Substitutions in a minibinder against an archaeal DNA-binding protein

The target is an AbrB/MazE/SpoVT family DNA-binding domain-containing protein from Archaea.

Target sequence: MYFVERIQAQGPRQRKIAVPKKFWNEFPIGSYVKISLINEPDLFFVDRVQAQGKLQRRIPVPHKFWGEFPIGTFLKIEIMRRAP

Starting binder sequence: KEPKNFRIVGSSPLDIGNEELLEAIFQVAEAKGVKVSEEMKKEMIKFAEKFVKKNKKSDDKVTTSKKVEIDGYKATLYVTKDGNEIESRLEVQ

A model of the two together, with the target as the first chain:
């Protein structure tokens, strides 16, 4: 199971990937996800789906990936493990 | 045996851990036609966990490596810890 989304700014010091509401059942809060370029599975990072208030969910983008994954880059987000 | 010549790089928060990160790397390697035995998976995970544990209190970026043989291919696993982040790189010859 995966979805595709672009990287967005979250203020001047943070970047995120929003989890579309239609995928919330498949990507529960606390789920582990693998994030990569759509056609480049060889470079990825792993993180968790986080709540952002009651109406949003996000995956943070580590600062060290900002060069590899600029704002507006489309990424593939794959479920690795549903919430523990 | 002819070289495959690929590398796989993954990064993760430290608190997710080396097992989850390396399982993702192994899945990519298997998709490229390199089978990773369960024994070899356990060996590489233990190596990475031991290194990260040894360096858990250091703020410095530290890297180590281990030469392994996977499915008849020579390979090197690089493990980096950088604060609260871990990175693993598998280079398969």
């Amino acid at each position: 199971m995966y979805f595709v989304e672009r990287i967005q700014a979250q203020g001047p010091r943070q970047r995120k990937i929003a989890v579309p509401k239609k995928f919330w059942n498949e990507f529960p809060i606390g789920s582990y996800v693998k994030i990569s370029l759509i056609n480049e599975p060889d470079l990825f990072f792993v993180d968790r789906v986080q709540a952002q208030g009651k109406l949003q969910r996000r995956i943070p983008v580590p600062h060290k990936f900002w060069g590899e994954f600029p704002i507006g880059t489309f990424l593939k987000i794959e479920i690795m493990r549903r919430a523990p | 045996k002819e070289p495959k010549n690929f590398r796989i790089v993954g990064s993760s928060p430290l608190d997710i851990g080396n097992e989850e990160l390396l399982e993702a790397i192994f899945q990519v390697a298997e998709a490229k036609g390199v089978k990773v035995s369960e024994e070899m998976k356990k060996e590489m995970i233990k190596f990475a966990e031991k290194f990260v544990k040894k360096n858990k209190k250091s703020d410095d970026k530290v890297t180590t490596s281990k030469k392994v043989e996977i499915d008849g291919y020579k390979a090197t696993l690089y493990v980096t810890k950088d604060g609260n982040e871990i990175e693993s790189r598998l280079e398969v010859q």

All structures and binding outcomes here are computed predictions, not measurements.

What is the verdict on methionine in place of the binder's Ser11, with isoleucine in place of Glu20? Prediction: Beneficial.

Position 11, in the first strand, keeps its backbone hydrogen bonds to target Phe44 and Val46. It loses a hydrogen bond to target Lys64, but now reaches Leu43, Phe45 and Phe69 as well as Phe65. In the first helix, position 20 trades a salt bridge with target Arg81 for packing against Arg81 and Met80, still touching Tyr32. Both substitutions plausibly help by covering nonpolar surface. This variant becomes the parent sequence.

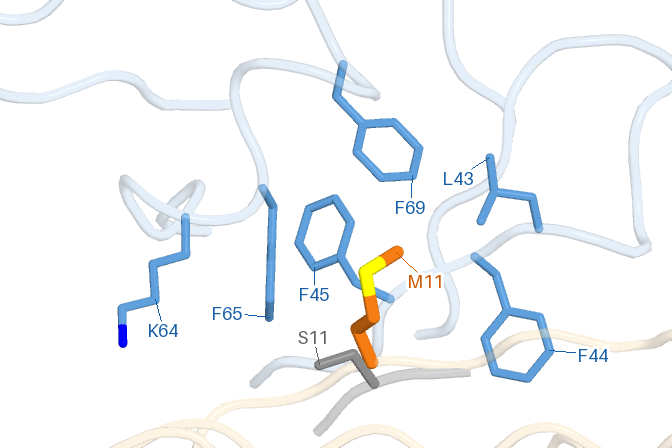
Methionine in place of Ser11, with the old side chain gray, the new one orange, and target Leu43, Phe44, Phe45, Lys64, Phe65 and Phe69 blue. These views use one predicted model apiece and draw its polar contacts as dashes; the discussion ignores those that don't recur across predictions.

What affinity change is expected from methionine in place of Ile16, with aspartate in place of Glu69? Prediction: A decrease.

At loop position 16, methionine adds target Val46 and Arg48 to isoleucine's contacts with Tyr32 and Asp47. Position 69, in the second strand, makes no lasting contact either way. However, binder Met11 loses target Leu43, Phe45 and Phe69, which may outweigh the gain. The parent sequence stays.

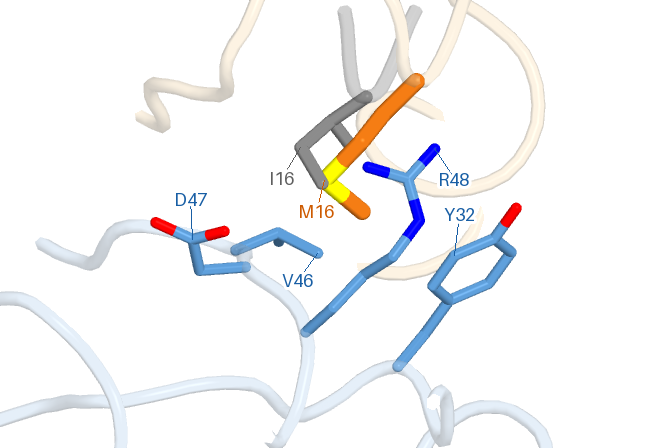
Methionine in place of Ile16, with target Tyr32, Val46, Asp47 and Arg48.

Does leucine in place of Ile70 raise binding? Prediction: It doesn't; binding is flat.

Neither side chain at this second-strand position holds a contact with the target, so a swap between similar hydrophobic residues probably matters little. Ile70 stays.

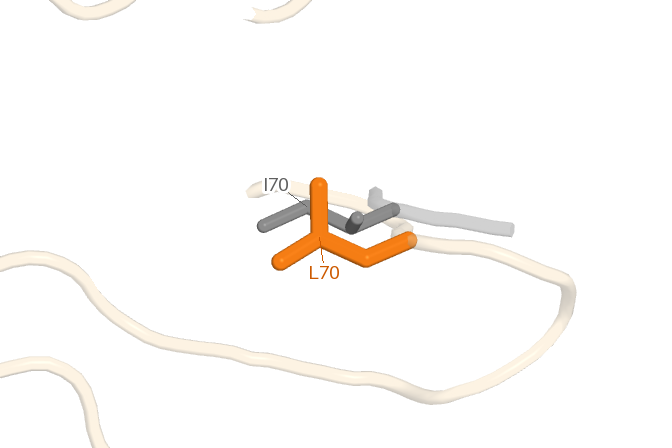
Leucine in place of Ile70, with no target residue near enough to draw.

What is the verdict on aspartate in place of Glu85? Prediction: Neutral.

In the fourth strand, the shorter acid keeps the salt bridge to target Lys64 and the contact with Phe65, losing only its packing against Lys64. That packing seems dispensable. The parent sequence is unchanged.

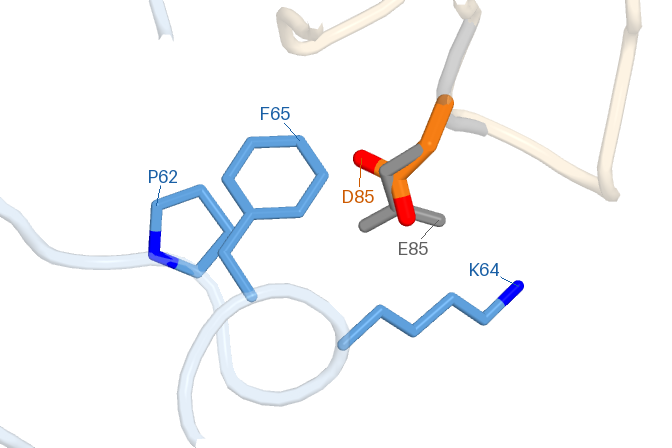
Aspartate in place of Glu85, with target Pro62, Lys64 and Phe65.

What affinity change is expected from isoleucine in place of Met11, with glutamine in place of Glu85? Prediction: A decrease.

Ile11 keeps the backbone pairing and touches target Lys64 and Phe65, but no longer reaches Leu43, Phe45 or Phe69, perhaps because it is shorter and branched near the backbone. Uncharged Gln85 loses the salt bridge and only grazes target Pro62 and Lys64. Either substitution could be responsible, and neither is kept.

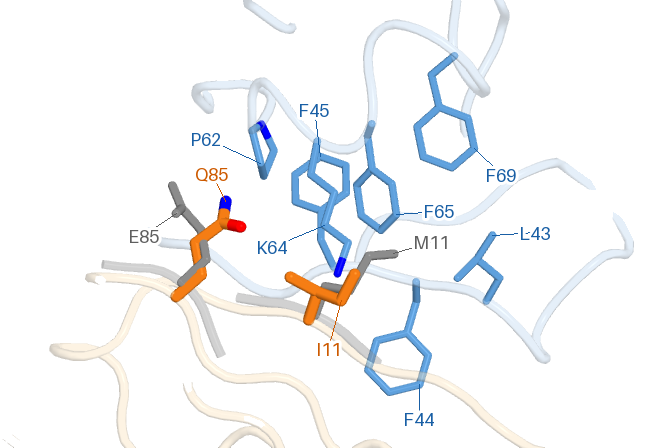
Isoleucine in place of Met11 and glutamine in place of Glu85, with target Leu43, Phe44, Phe45, Pro62, Lys64, Phe65 and Phe69.

Does tyrosine in place of Ser12, with serine in place of Val28, raise binding? Prediction: It doesn't; it lowers it sharply.

In the first strand, Ser12 rests against target Val46, whereas the bulkier tyrosine hardly meets it. In the first helix, position 28 exchanges contact with target Phe44 for hydrogen bonds to Lys34 and the Pro41 backbone. Binder Met11 again loses target Leu43, Phe45 and Phe69, suggesting that the strand sits less snugly. Both substitutions are dropped.

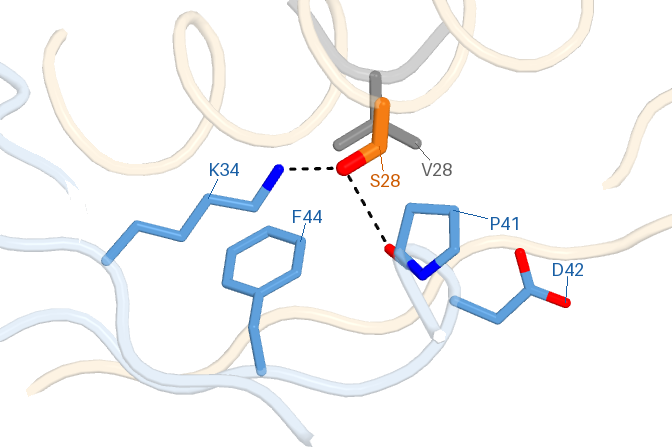
Serine in place of Val28, with target Lys34, Pro41, Asp42 and Phe44.

What is the verdict on tryptophan in place of Ile16, with phenylalanine in place of Ile25? Prediction: Strongly detrimental.

Trp16 adds contacts with target Val46 and Arg48, and Phe25, in the first helix, lies against target Phe44 as isoleucine does. Yet binder Met11 withdraws from target Leu43, Phe45 and Phe69. The added aromatic bulk may keep the binder from seating fully, though which ring matters is unresolved. The parent sequence stands.

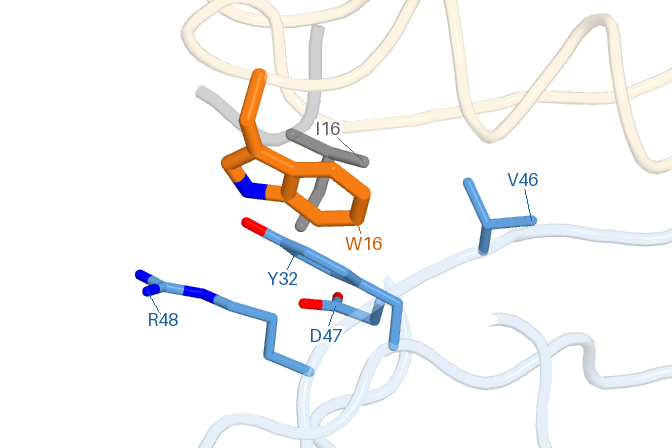
Tryptophan in place of Ile16, with target Tyr32, Val46, Asp47 and Arg48.

What affinity change is expected from arginine in place of Gln27, with asparagine in place of Val28? Prediction: An increase.

Gln27, in the first helix, has no stable partner. Arginine forms a salt bridge with target Glu78, hydrogen bonds to the Ile79 backbone and lies against Met80. Asn28 gives up target Phe44 for hydrogen bonds to Lys34, Asp42 and the Pro41 backbone, its amide serving as both donor and acceptor. Polar groups appear to suit this patch, although serine made some of the same bonds in a poorer variant, so those alone guarantee nothing. Both substitutions enter the parent sequence.

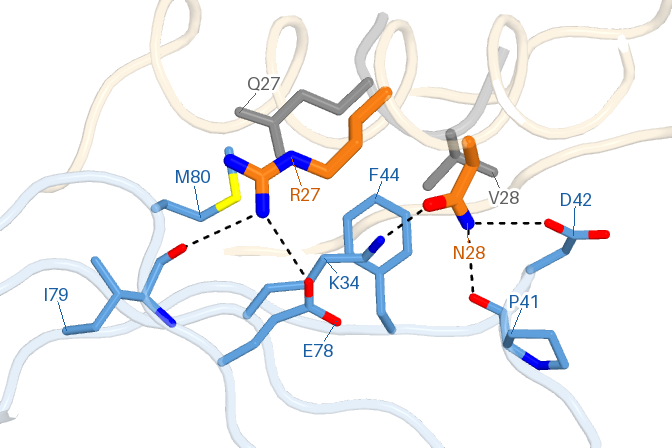
Arginine in place of Gln27 and asparagine in place of Val28, with target Lys34, Pro41, Asp42, Phe44, Glu78, Ile79 and Met80.

Does glutamine in place of Lys1 raise binding? Prediction: It doesn't; binding is about the same.

The binder's first residue lies in a loop and has no persistent target contact in either form, so its charge probably counts for little. Lys1 remains.

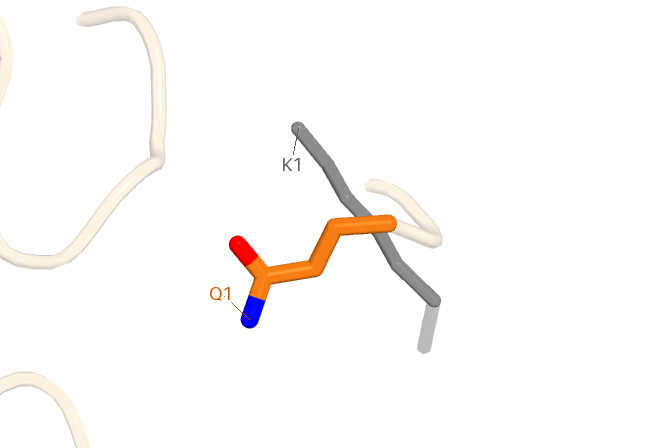
Glutamine in place of Lys1, with no target residue close enough to show.

What is the verdict on arginine in place of Ile8? Prediction: Strongly detrimental.

Ile8, in the first strand, lies against target Asp42 and Phe44. Arginine keeps Asp42 and gains a salt bridge to Glu40, but leaves Phe44. Along the strand, binder Val9 loses target Leu43, and Met11 loses Leu43 and Phe69. An exposed charge pair seems poor compensation for this hydrophobic packing. Isoleucine stays.

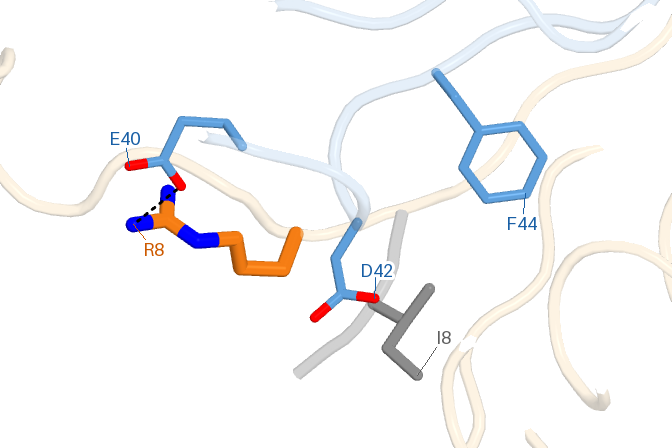
Arginine in place of Ile8, with target Glu40, Asp42 and Phe44.

What affinity change is expected from lysine in place of both Gly10 and Arg27? Prediction: A large decrease.

The variant yields no reliable bound structure, so contacts cannot explain the result. In the parent sequence, Gly10 just brushes target Phe44 from the middle of the pairing strand, where a long side chain might not fit. Lys27 keeps the charge but may not reproduce arginine's bonds to target Glu78 and Ile79. Both ideas are conjecture, and neither substitution is kept.

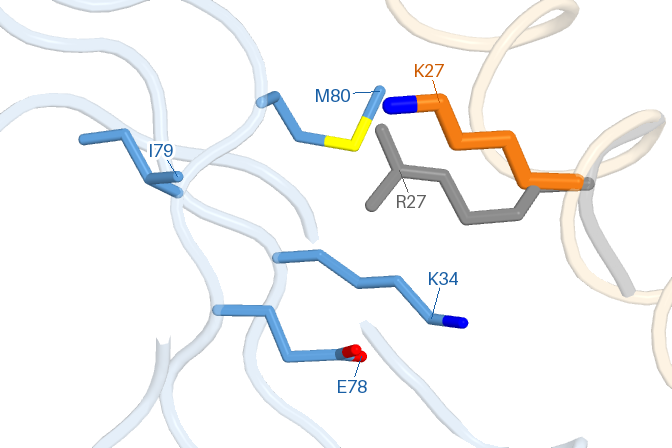
Lysine in place of Arg27, with target Lys34, Glu78, Ile79 and Met80.

Does leucine in place of Met11, with tryptophan in place of Arg27, raise binding? Prediction: It doesn't; binding is flat.

Leu11 keeps the backbone pairing and target Phe45 and Phe65, but misses Leu43 and Phe69. Trp27 loses the bonds to target Glu78 and Ile79 and lies against Lys34 and Met80. Broad nonpolar contact may substitute for arginine's polar bonds, or the two substitutions may offset each other. The parent sequence is retained.

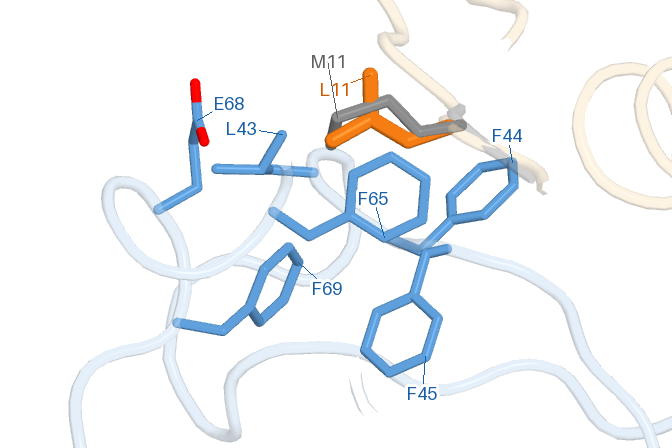
Leucine in place of Met11, with target Leu43, Phe44, Phe45, Phe65, Glu68 and Phe69.

What is the verdict on alanine in place of Glu85? Prediction: Beneficial.

Alanine loses both the salt bridge and the packing with target Lys64, keeping only Phe65. No new contact explains the gain. Possibly a small nonpolar group sits more easily beside that ring than the larger, polar glutamate, aspartate or glutamine. Ala85 joins the parent sequence.

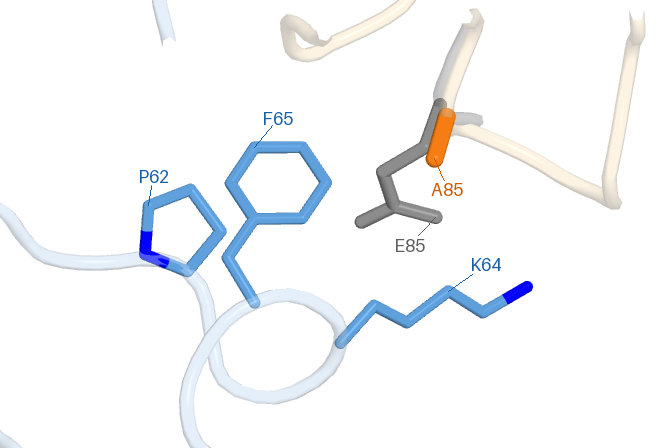
Alanine in place of Glu85, with target Pro62, Lys64 and Phe65.

What affinity change is expected from methionine in place of Ile16 on its own? Prediction: None to speak of.

Methionine keeps target Tyr32, Val46 and Asp47 and loses Arg48, while binder Met11 holds its contacts. The earlier decrease may therefore have depended on the accompanying Asp69 or on the different parent sequence. Ile16 stays.

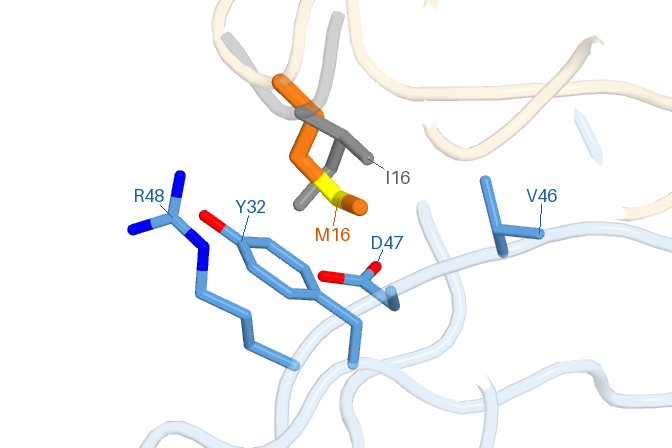
Methionine in place of Ile16, with target Tyr32, Val46, Asp47 and Arg48.

Does valine in place of Ile8, with threonine in place of Met11, raise binding? Prediction: It doesn't; it lowers it.

Val8 preserves the contacts with target Asp42 and Phe44. Thr11 keeps the backbone bonds and target Phe65 but falls short of Phe45 and Phe69, and binder Ala85 loses Phe65. The short, polar threonine is the likelier cause, though it is not tested alone. Neither substitution is kept.

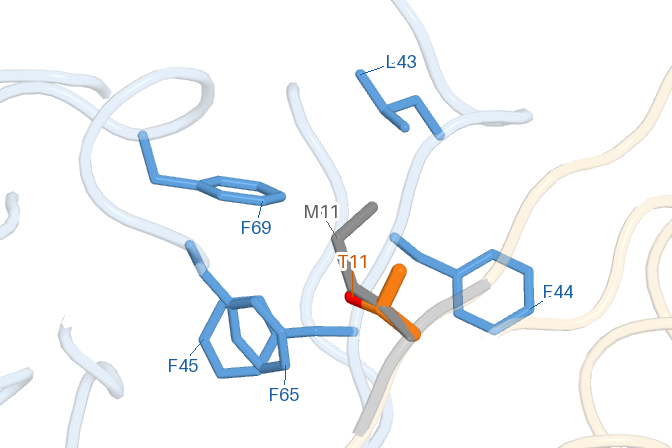
Threonine in place of Met11, with target Leu43, Phe44, Phe45, Phe65 and Phe69.

What is the verdict on tryptophan in place of Asn84? Prediction: Detrimental.

Asn84, in a loop, only skims target Lys64, and tryptophan finds no lasting partner. Elsewhere, binder Ser12, Pro13 and Ile16 lose target Val46, Pro62 and Arg48 respectively, while Leu21 gains Phe44 and Val46. The cost may thus come indirectly, from a shift in how the binder sits. Asn84 remains.

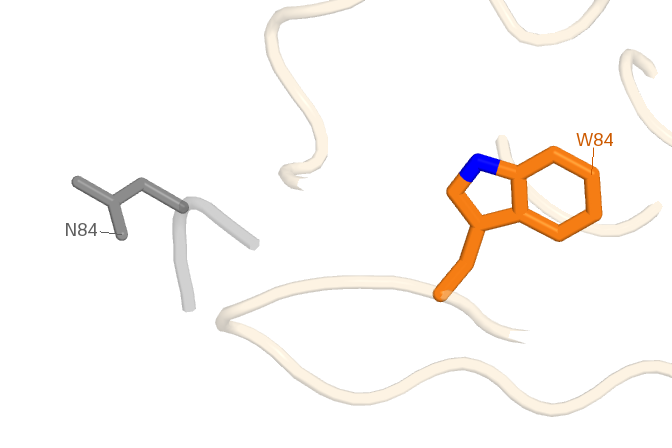
Tryptophan in place of Asn84, with the old binder overlaid on the new pose and no target residue near enough to draw.

What affinity change is expected from serine in place of Met11, with glutamate in place of Arg27? Prediction: A decrease.

Ser11 keeps the backbone pairing and target Phe65 but loses Phe45 and Phe69. Glu27 loses target Glu78, Ile79 and Met80 and scarcely reaches Lys34 and Arg81, plausibly because Glu78 now faces a like charge. The salt bridges of binder Glu19 and Glu23 also move from target Arg81 to Arg82. Either substitution could contribute, and both are dropped.

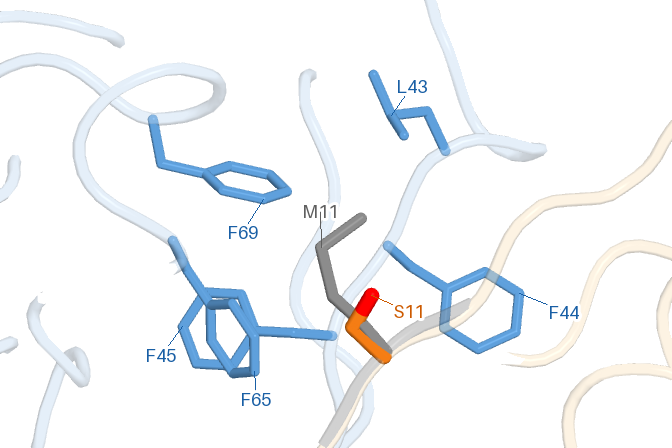
Serine in place of Met11, with target Leu43, Phe44, Phe45, Phe65 and Phe69.

The best design overall is the Ala85 variant, which also carries Met11, Ile20, Arg27 and Asn28. Its interface is modelled with confidence, and its predicted binding is far better than the starting binder's.

Final binder sequence: KEPKNFRIVGMSPLDIGNEILLEAIFRNAEAKGVKVSEEMKKEMIKFAEKFVKKNKKSDDKVTTSKKVEIDGYKATLYVTKDGNAIESRLEVQ

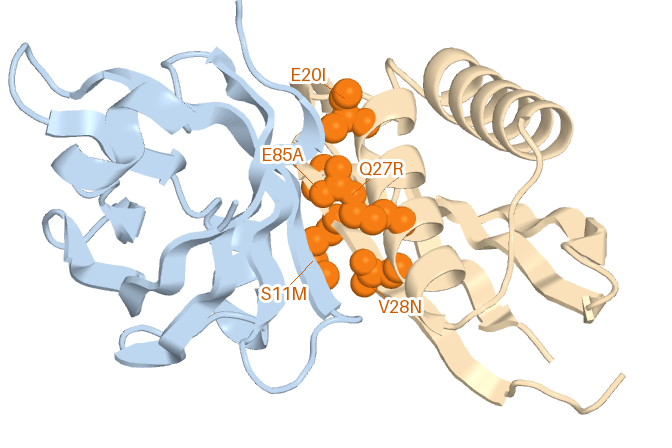
The final complex, with the target pale blue, the binder pale orange and the side chains that differ from the start as orange spheres.

For this target, the predictions favor a binder strand whose positions 9 and 11 pair with the backbone of target Asp42, Phe44 and Val46. Position 11 does best with a long hydrophobic side chain reaching target Phe45, Phe65 and Phe69: methionine, or perhaps leucine, though it is never varied alone. Position 8 favors nonpolar packing on target Phe44, and positions 10 and 12 are safest left small.

In the loop and helix, the predictions favor isoleucine or methionine at 16 and isoleucine at 20 against target Tyr32, with Ala24 and Ile25 on Phe44. Arginine at 27 suits target Glu78, Ile79 and Met80, with tryptophan a possible alternative, and asparagine at 28 suits Lys34, Pro41 and Asp42. Binder Glu19 and Glu23 pair with target Arg81. At 85, alanine against target Phe65 is preferred to an acid, while binder Asp82 pairs with Lys64.

The predictions argue against arginine at 8 and tryptophan at 84. Less certainly, since they come in pairs, they disfavor short or beta-branched residues at 11, lysine at 10, lysine or glutamate at 27, and large aromatics at 12, 16 or 25. Above all, they disfavor gaining a contact at the cost of Met11's fit among the target's phenylalanines.